Biochemist: The target is an SprT family zinc-dependent metalloprotease from Actinomycetes, or possibly one domain of it: MNLSDAHALATHLVRHHGLTGWSVGWDNARRRAGLCRHQNRMISLSRHLVALYDAEQVREVVLHEIAHALVGPAHQHDAVWRATARRIGCTGRREIPPDAPRPPAPWVGRCPRGHEFERFRRPPGPASCSACSARFDQRFLIEWHRRGVGGTT

The starting design is an 84-residue minibinder: QPLSPEELLDLARRLARERREAQARRAARAGGRRPRFRILSEEEVDALAERVLRRLERRGIDPEDEDELYDEIADAANPHRAPQ

Modelled complex:
Amino acid sequence: MNLSDAHALATHLVRHHGLTGWSVGWDNARRRAGLCRHQNRMISLSRHLVALYDAEQVREVVLHEIAHALVGPAHQHDAVWRATARRIGCTGRREIPPDAPRPPAPWVGRCPRGHEFERFRRPPGPASCSACSARFDQRFLIEWHRRGVGGTT
Amino acid sequence: QPLSPEELLDLARRLARERREAQARRAARAGGRRPRFRILSEEEVDALAERVLRRLERRGIDPEDEDELYDEIADAANPHRAPQ
Repeated sequence: MNLSDAHALATHLVRHHGLTGWSVGWDNARRRAGLCRHQNRMISLSRHLVALYDAEQVREVVLHEIAHALVGPAHQHDAVWRATARRIGCTGRREIPPDAPRPPAPWVGRCPRGHEFERFRRPPGPASCSACSARFDQRFLIEWHRRGVGGTT
Repeated sequence: QPLSPEELLDLARRLARERREAQARRAARAGGRRPRFRILSEEEVDALAERVLRRLERRGIDPEDEDELYDEIADAANPHRAPQ
């Protein structure tokens, strides 16, 4: 979704649900589409993920965070939060933001048993798979590769 | 704008839960076959979030650098680095 349109939609929804003194902001999150910042009275949206979402997905993210703002920080995803989310038209599902299209991590790791890992930054050194062994074990070293390396320099 | 310690902990818990939910959905799509990754319990999510917070405080990582924050979550979930 165009970010200016998403900001306008989010601002409209915040006002519509009576969140006086709340603002809409942006952050650089790649794995978390929205955050309710109670101390700052701000709904923060990932510029990266919102750019990949359609308008319905953005609406779901924003209403999810509005429900947090309405019930306060003492209620995570309990019955009070769910009742509020339903009342304002949010599905109450948690699944849309994490599974929505988002940038893949550029580093992919695999252990000898086929367990998979990912990182955004270059792996800093040798590591072993914790699914294969409870301690560092050279038999289960994770082998790292850049995603989509096709053989150009 | 830096996040407070409380906001960092809530963020780490949220990211850890999203990781668990994504793993559960991948396991469900696999048709009940043995997953290639372990699915964390709620207690393990909370413990992971606490480890991430301690790492951020110790290492001085910028909490708005999500690439580094996510990598700290991944490292805390798989802590077995070679000894130095």

How does it sit?

Structural biologist: All structures and binding effects here are computed predictions, not laboratory measurements. The binder's first helix lies along target R31, R32 and R37. Its acidic third helix faces target R119, F120 and R121, and its tail pairs as a strand with target P126 to S130.

Biochemist: Take D to M at position 67 with D to E at position 71. Both aspartates touch target F120, and D71 also binds R119 and the nearby backbone. What happens to affinity?

Structural biologist: Predicted affinity falls sharply, and no reliable pose emerges. Losing a charge and lengthening a closely fitted side chain could both contribute.

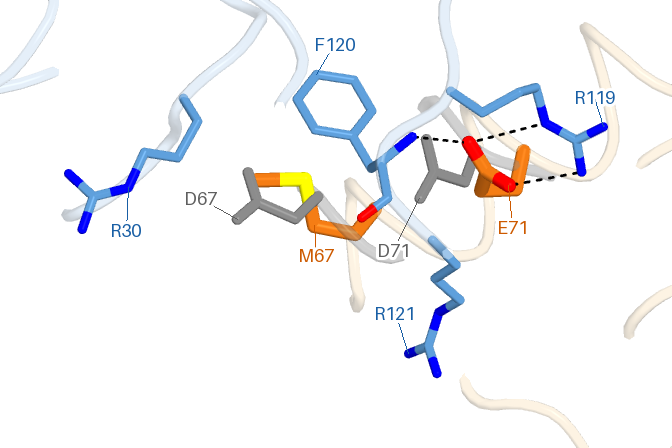
D to M at position 67 and D to E at position 71 by target R119, F120 and R121, with old side chains gray, new ones orange and target residues blue. Each close-up shows one of several predicted models, with close polar atoms joined by dashes; some don't hold up in repeat predictions, and the text doesn't count them.

Biochemist: Is E to K at position 66 with N to A at position 78 likely to be harmful? E66 hydrogen-bonds to the target backbone at R30 and R31, and N78 to S128 and S130.

Structural biologist: Yes, likely very harmful. The binder cannot be placed with confidence, perhaps because hydrogen bonds go at two separate sites.

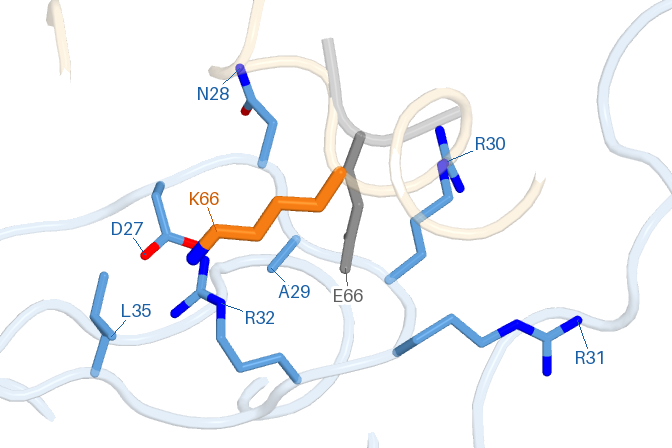
E to K at position 66, overlaid on the earlier pose, near target R30, R31 and R32.

Biochemist: Does L to F at position 15 with E to R at position 43 strengthen binding? L15 rests against target R31, while E43 has no lasting contact.

Structural biologist: Yes, stronger binding is predicted, and this becomes the parent sequence. F15 reaches both target R31 and R32, while R43 stays clear. An aromatic ring plausibly suits those arginines, though neither mutation is isolated.

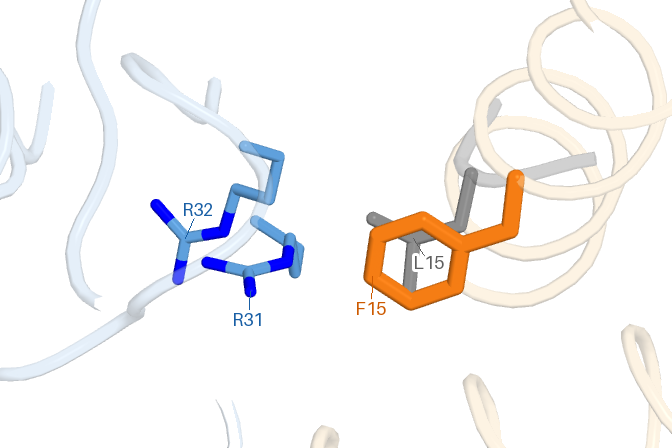
L to F at position 15 beside target R31 and R32.

Biochemist: How does affinity respond to R to M at position 36 with R to K at position 81? Binder R36 contacts target C132 and A134, and R81 grazes the P126 region.

Structural biologist: Computed affinity falls. K81 remains marginal and M36 loses its hold, which may explain the drop.

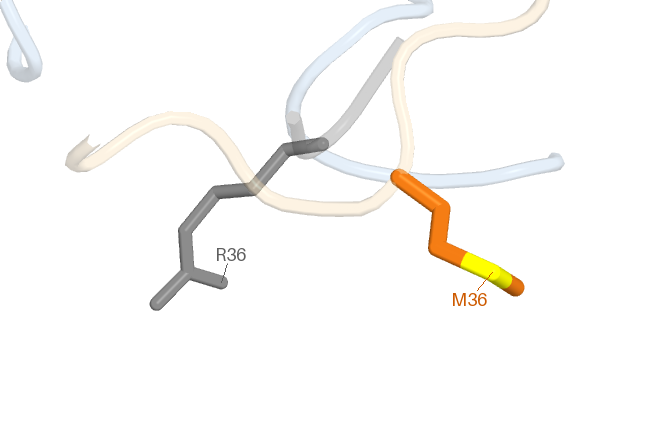
R to M at position 36, with the old binder overlaid on the new pose and no target residue near enough to draw.

Biochemist: Would R to T at position 17, D to E at position 67 and Y to R at position 70 do harm? R17 brushes target H77, D67 pairs with R30 and R121, and Y70 lies against R31 and F120.

Structural biologist: Yes, likely severe harm. The pose moves, T17 touches nothing steadily, and E67 switches to target R31. R70 puts positive charge beside that same arginine, probably a poor substitute for a ring.

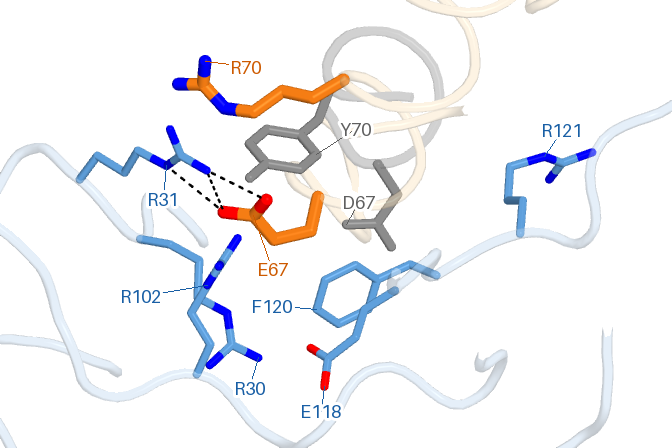
D to E at position 67 and Y to R at position 70 among target R30, R31, F120 and R121.

Biochemist: Is binding stronger with E to W at position 18, F to L at position 37 and A to M at position 82? The old residues meet target R102, A131, and P126 with F136, respectively.

Structural biologist: No, modelled binding weakens. The binder shifts, W18 trades a salt bridge for packing, L37 moves to target E116, and M82 keeps its backbone bond. The contacts single out no culprit.

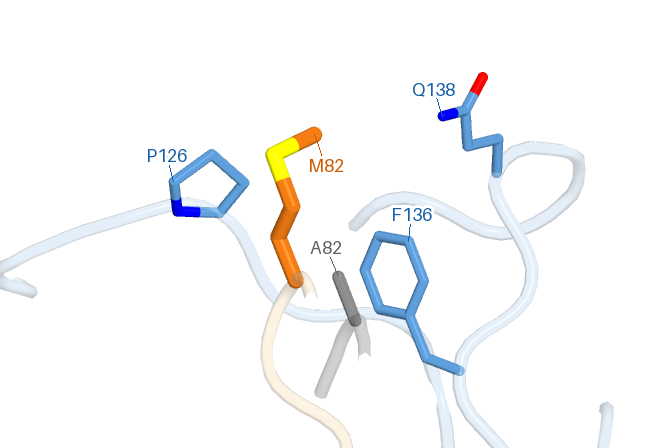
A to M at position 82 near target P126 and F136.

Biochemist: What do A to E at position 22, E to A at position 42 and P to L at position 79 do to affinity? Only P79 has steady contacts, with target F117 and I142.

Structural biologist: Predicted affinity rises, making this the parent sequence. L79 adds target A127, while E22 and A42 stay unengaged. Leucine may fill this hydrophobic patch better.

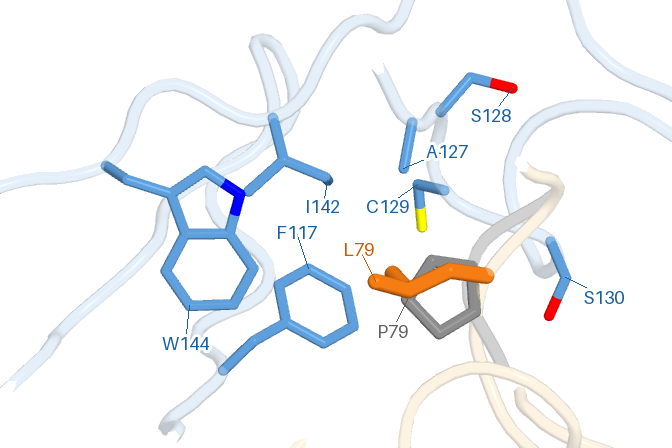
P to L at position 79 by target F117, A127 and I142.

Biochemist: Is E to L at position 7 with D to N at position 67 likely to hurt? E7 forms a salt bridge with target R37, as D67 does with R30 and R121.

Structural biologist: Yes, likely a great deal. L7 touches target L35, N67 keeps only F120, and the binder's N-terminus releases R37. Neutral side chains cannot replace those salt bridges, which probably matters.

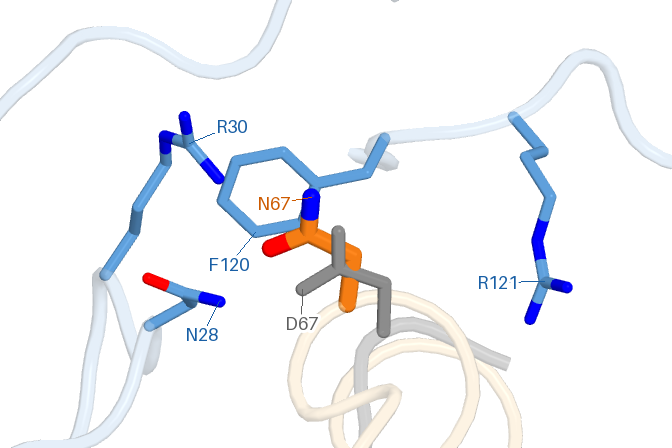
D to N at position 67 near target R30, F120 and R121.

Biochemist: Do F to L at position 15, R to E at position 19 and L to P at position 79 tighten binding? F15 covers target R31 and R32, R19 sits near R102, and L79 occupies the F117 patch.

Structural biologist: No, weaker binding is expected, although E19 removes a like-charge pairing. L15 still reaches both arginines, but P79 only skims target S130, and binder N78 loses a backbone bond. That suggests leucine helps at 79.

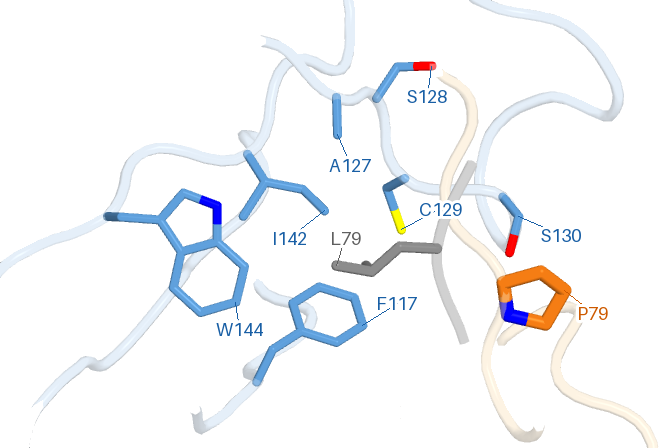
L to P at position 79 by target F117, S130 and I142.

Biochemist: What about affinity after E to K at position 7, R to N at position 34 and D to E at position 75? E7 pairs with target R37, D75 with R119, and R34 with nothing steadily.

Structural biologist: Computed affinity drops steeply. E75 keeps its salt bridge and N34 stays free, but K7 and the N-terminus let go of target R37. Charge reversal is the likeliest cause.

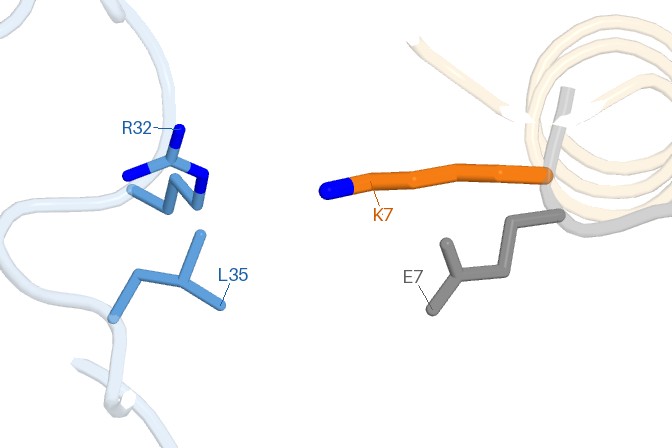
E to K at position 7 near target R32 and L35, with the old binder overlaid on the new pose.

Biochemist: Are P to R at position 35, F to Y at position 37 and R to Y at position 81 harmful? F37 lies against target H115 and A131, while P35 and R81 make glancing contacts.

Structural biologist: Yes, likely very harmful. Binder R35 and Y81 gain hydrogen bonds to target G114 and R119, but Y37 loosens and D67 loses target R121. The losses may outweigh the gains.

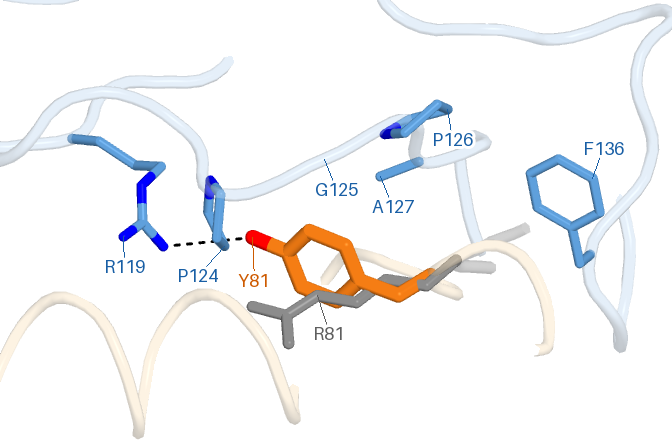
R to Y at position 81 near target R119, P124 and A127.

Biochemist: Does F to E at position 15 with H to Y at position 80 improve binding? F15 covers target R31 and R32, and H80 nestles among S130, A134, R135 and F136.

Structural biologist: No, predicted binding weakens and the pose changes. Y80 keeps the packing but loses a hydrogen bond to target S133. E15 finds no partner, suggesting that this spot needs packing more than charge.

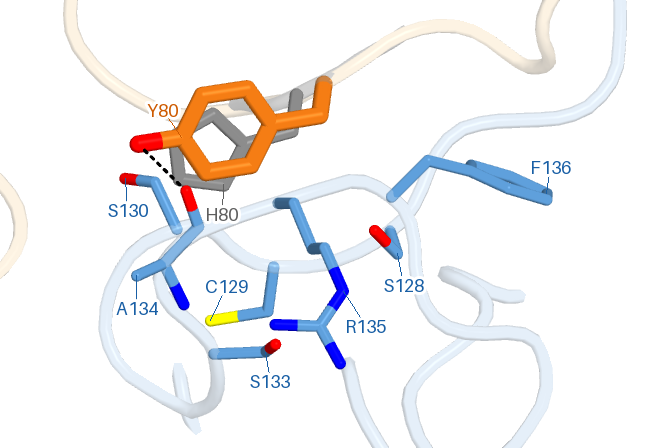
H to Y at position 80 among target S130, S133, A134 and F136.

Biochemist: Where does affinity go with F to Q at position 15, Q to P at position 23 and A to V at position 82? F15 meets the same arginines, Q23 has no regular partner, and A82 touches target P126 and F136.

Structural biologist: Modelled affinity plunges, leaving no trustworthy pose. Proline could disrupt the first helix, but the other mutations may contribute.

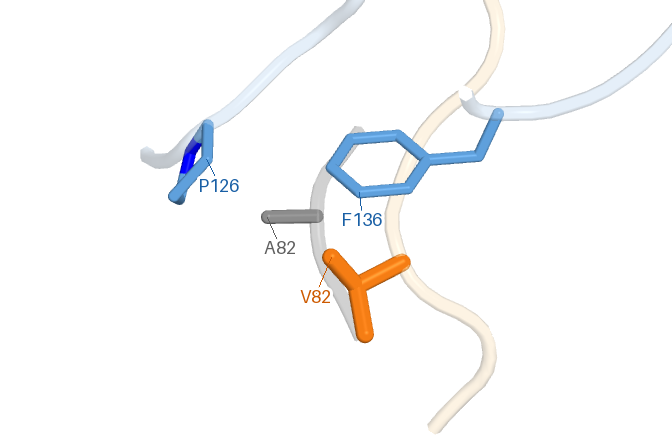
A to V at position 82 beside target P126 and F136.

Biochemist: Should we expect harm from P to L at position 35, D to E at position 71 and L to R at position 79? P35 grazes target A131, D71 grips R119 through R121, and L79 contacts F117, A127 and I142.

Structural biologist: Yes, likely major harm, with no dependable placement. Glutamate may again be too long at 71, and arginine probably suits the hydrophobic patch poorly.

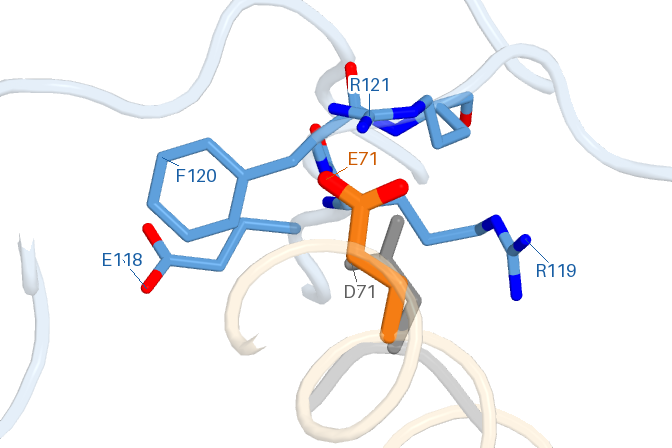
D to E at position 71, overlaid on the earlier pose, by target R119, F120 and R121.

Biochemist: Does binding strengthen with Q to E at position 1, P to E at position 2 and E to K at position 66? Q1 and P2 hydrogen-bond to target R37 through their backbones, and E66 pairs with R32.

Structural biologist: No, it is predicted to weaken. The binder moves, both new glutamates are detached, and K66 touches target R32 without a salt bridge. Either loss could matter.

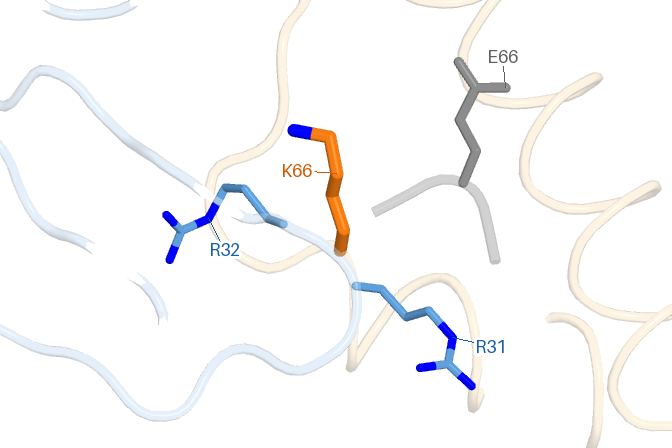
E to K at position 66 near target R31 and R32, with the old binder overlaid on the new pose.

Biochemist: How does affinity fare with E to L at position 7, R to I at position 13 and E to N at position 66? The glutamates pair with target R37 and R32, and R13 brushes Q76.

Structural biologist: Predicted affinity falls heavily. In the altered pose, L7 and I13 lack steady contacts and N66 touches target A29. Losing both acidic anchors is the probable reason.

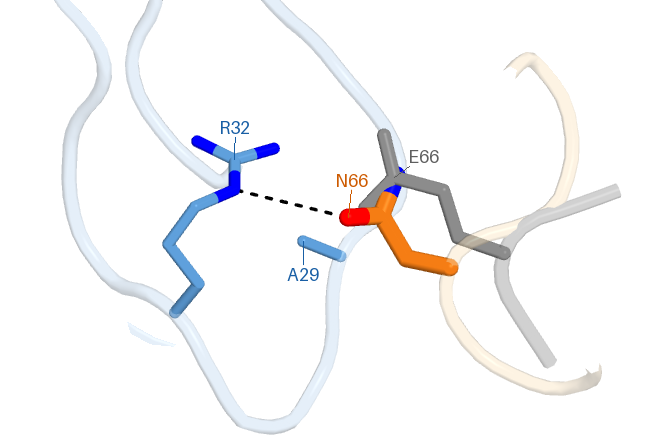
E to N at position 66 near target A29 and R32.

Biochemist: Are P to R at position 5, R to K at position 14 and F to L at position 37 likely to be harmful? P5 is free, R14 contacts target R32 and G34, and F37 touches H115 and A131.

Structural biologist: No, likely beneficial, and the variant becomes the parent sequence. R5 stays free, K14 only skims target R32, and L37 settles against S130 and A131. These contacts don't explain the gain, and L37 also appeared in a variant predicted to be weaker.

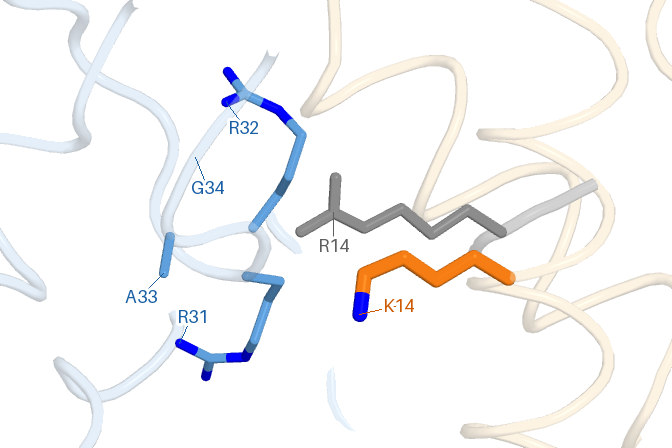
R to K at position 14 near target R32 and G34.

Biochemist: Which design is best overall?

Structural biologist: That last variant, which has a confidently modelled interface and is predicted to bind far better than the start: QPLSREELLDLARKFARERREEQARRAARAGGRRPRLRILSAREVDALAERVLRRLERRGIDPEDEDELYDEIADAANLHRAPQ

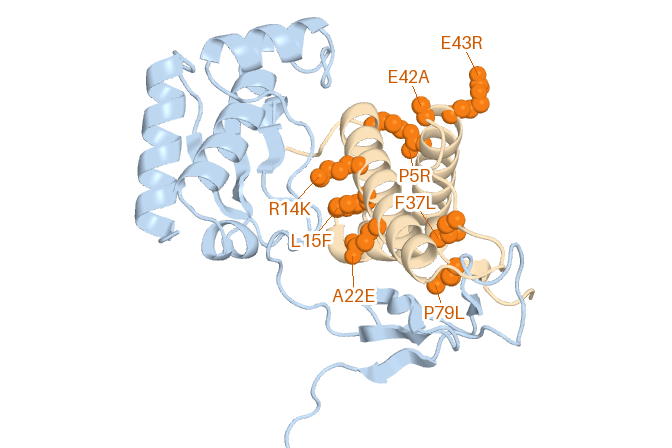
The final complex, with the target pale blue, the binder pale orange and side chains that differ from the start as orange spheres.

Biochemist: So what does this target want from a binder?

Structural biologist: The predictions favor acids facing its arginines. Binder E66 meets target R32, D67 meets R30 and R121, and D71 and D75 meet R119. E7 also seems worth keeping, although its salt bridge with target R37 is absent from the final model.

They favor rings at binder positions 15 and 70 against target R31, and leucine at 79 by target A127 and I142. Binder H80 and a small A82 hold the paired strand beside target F136.

They disfavor neutralizing or reversing the acids at 7, 66 and 67, lengthening D67 or D71, and putting polar side chains at 15 or 79. Since every variant combines mutations, each single-position preference remains an inference.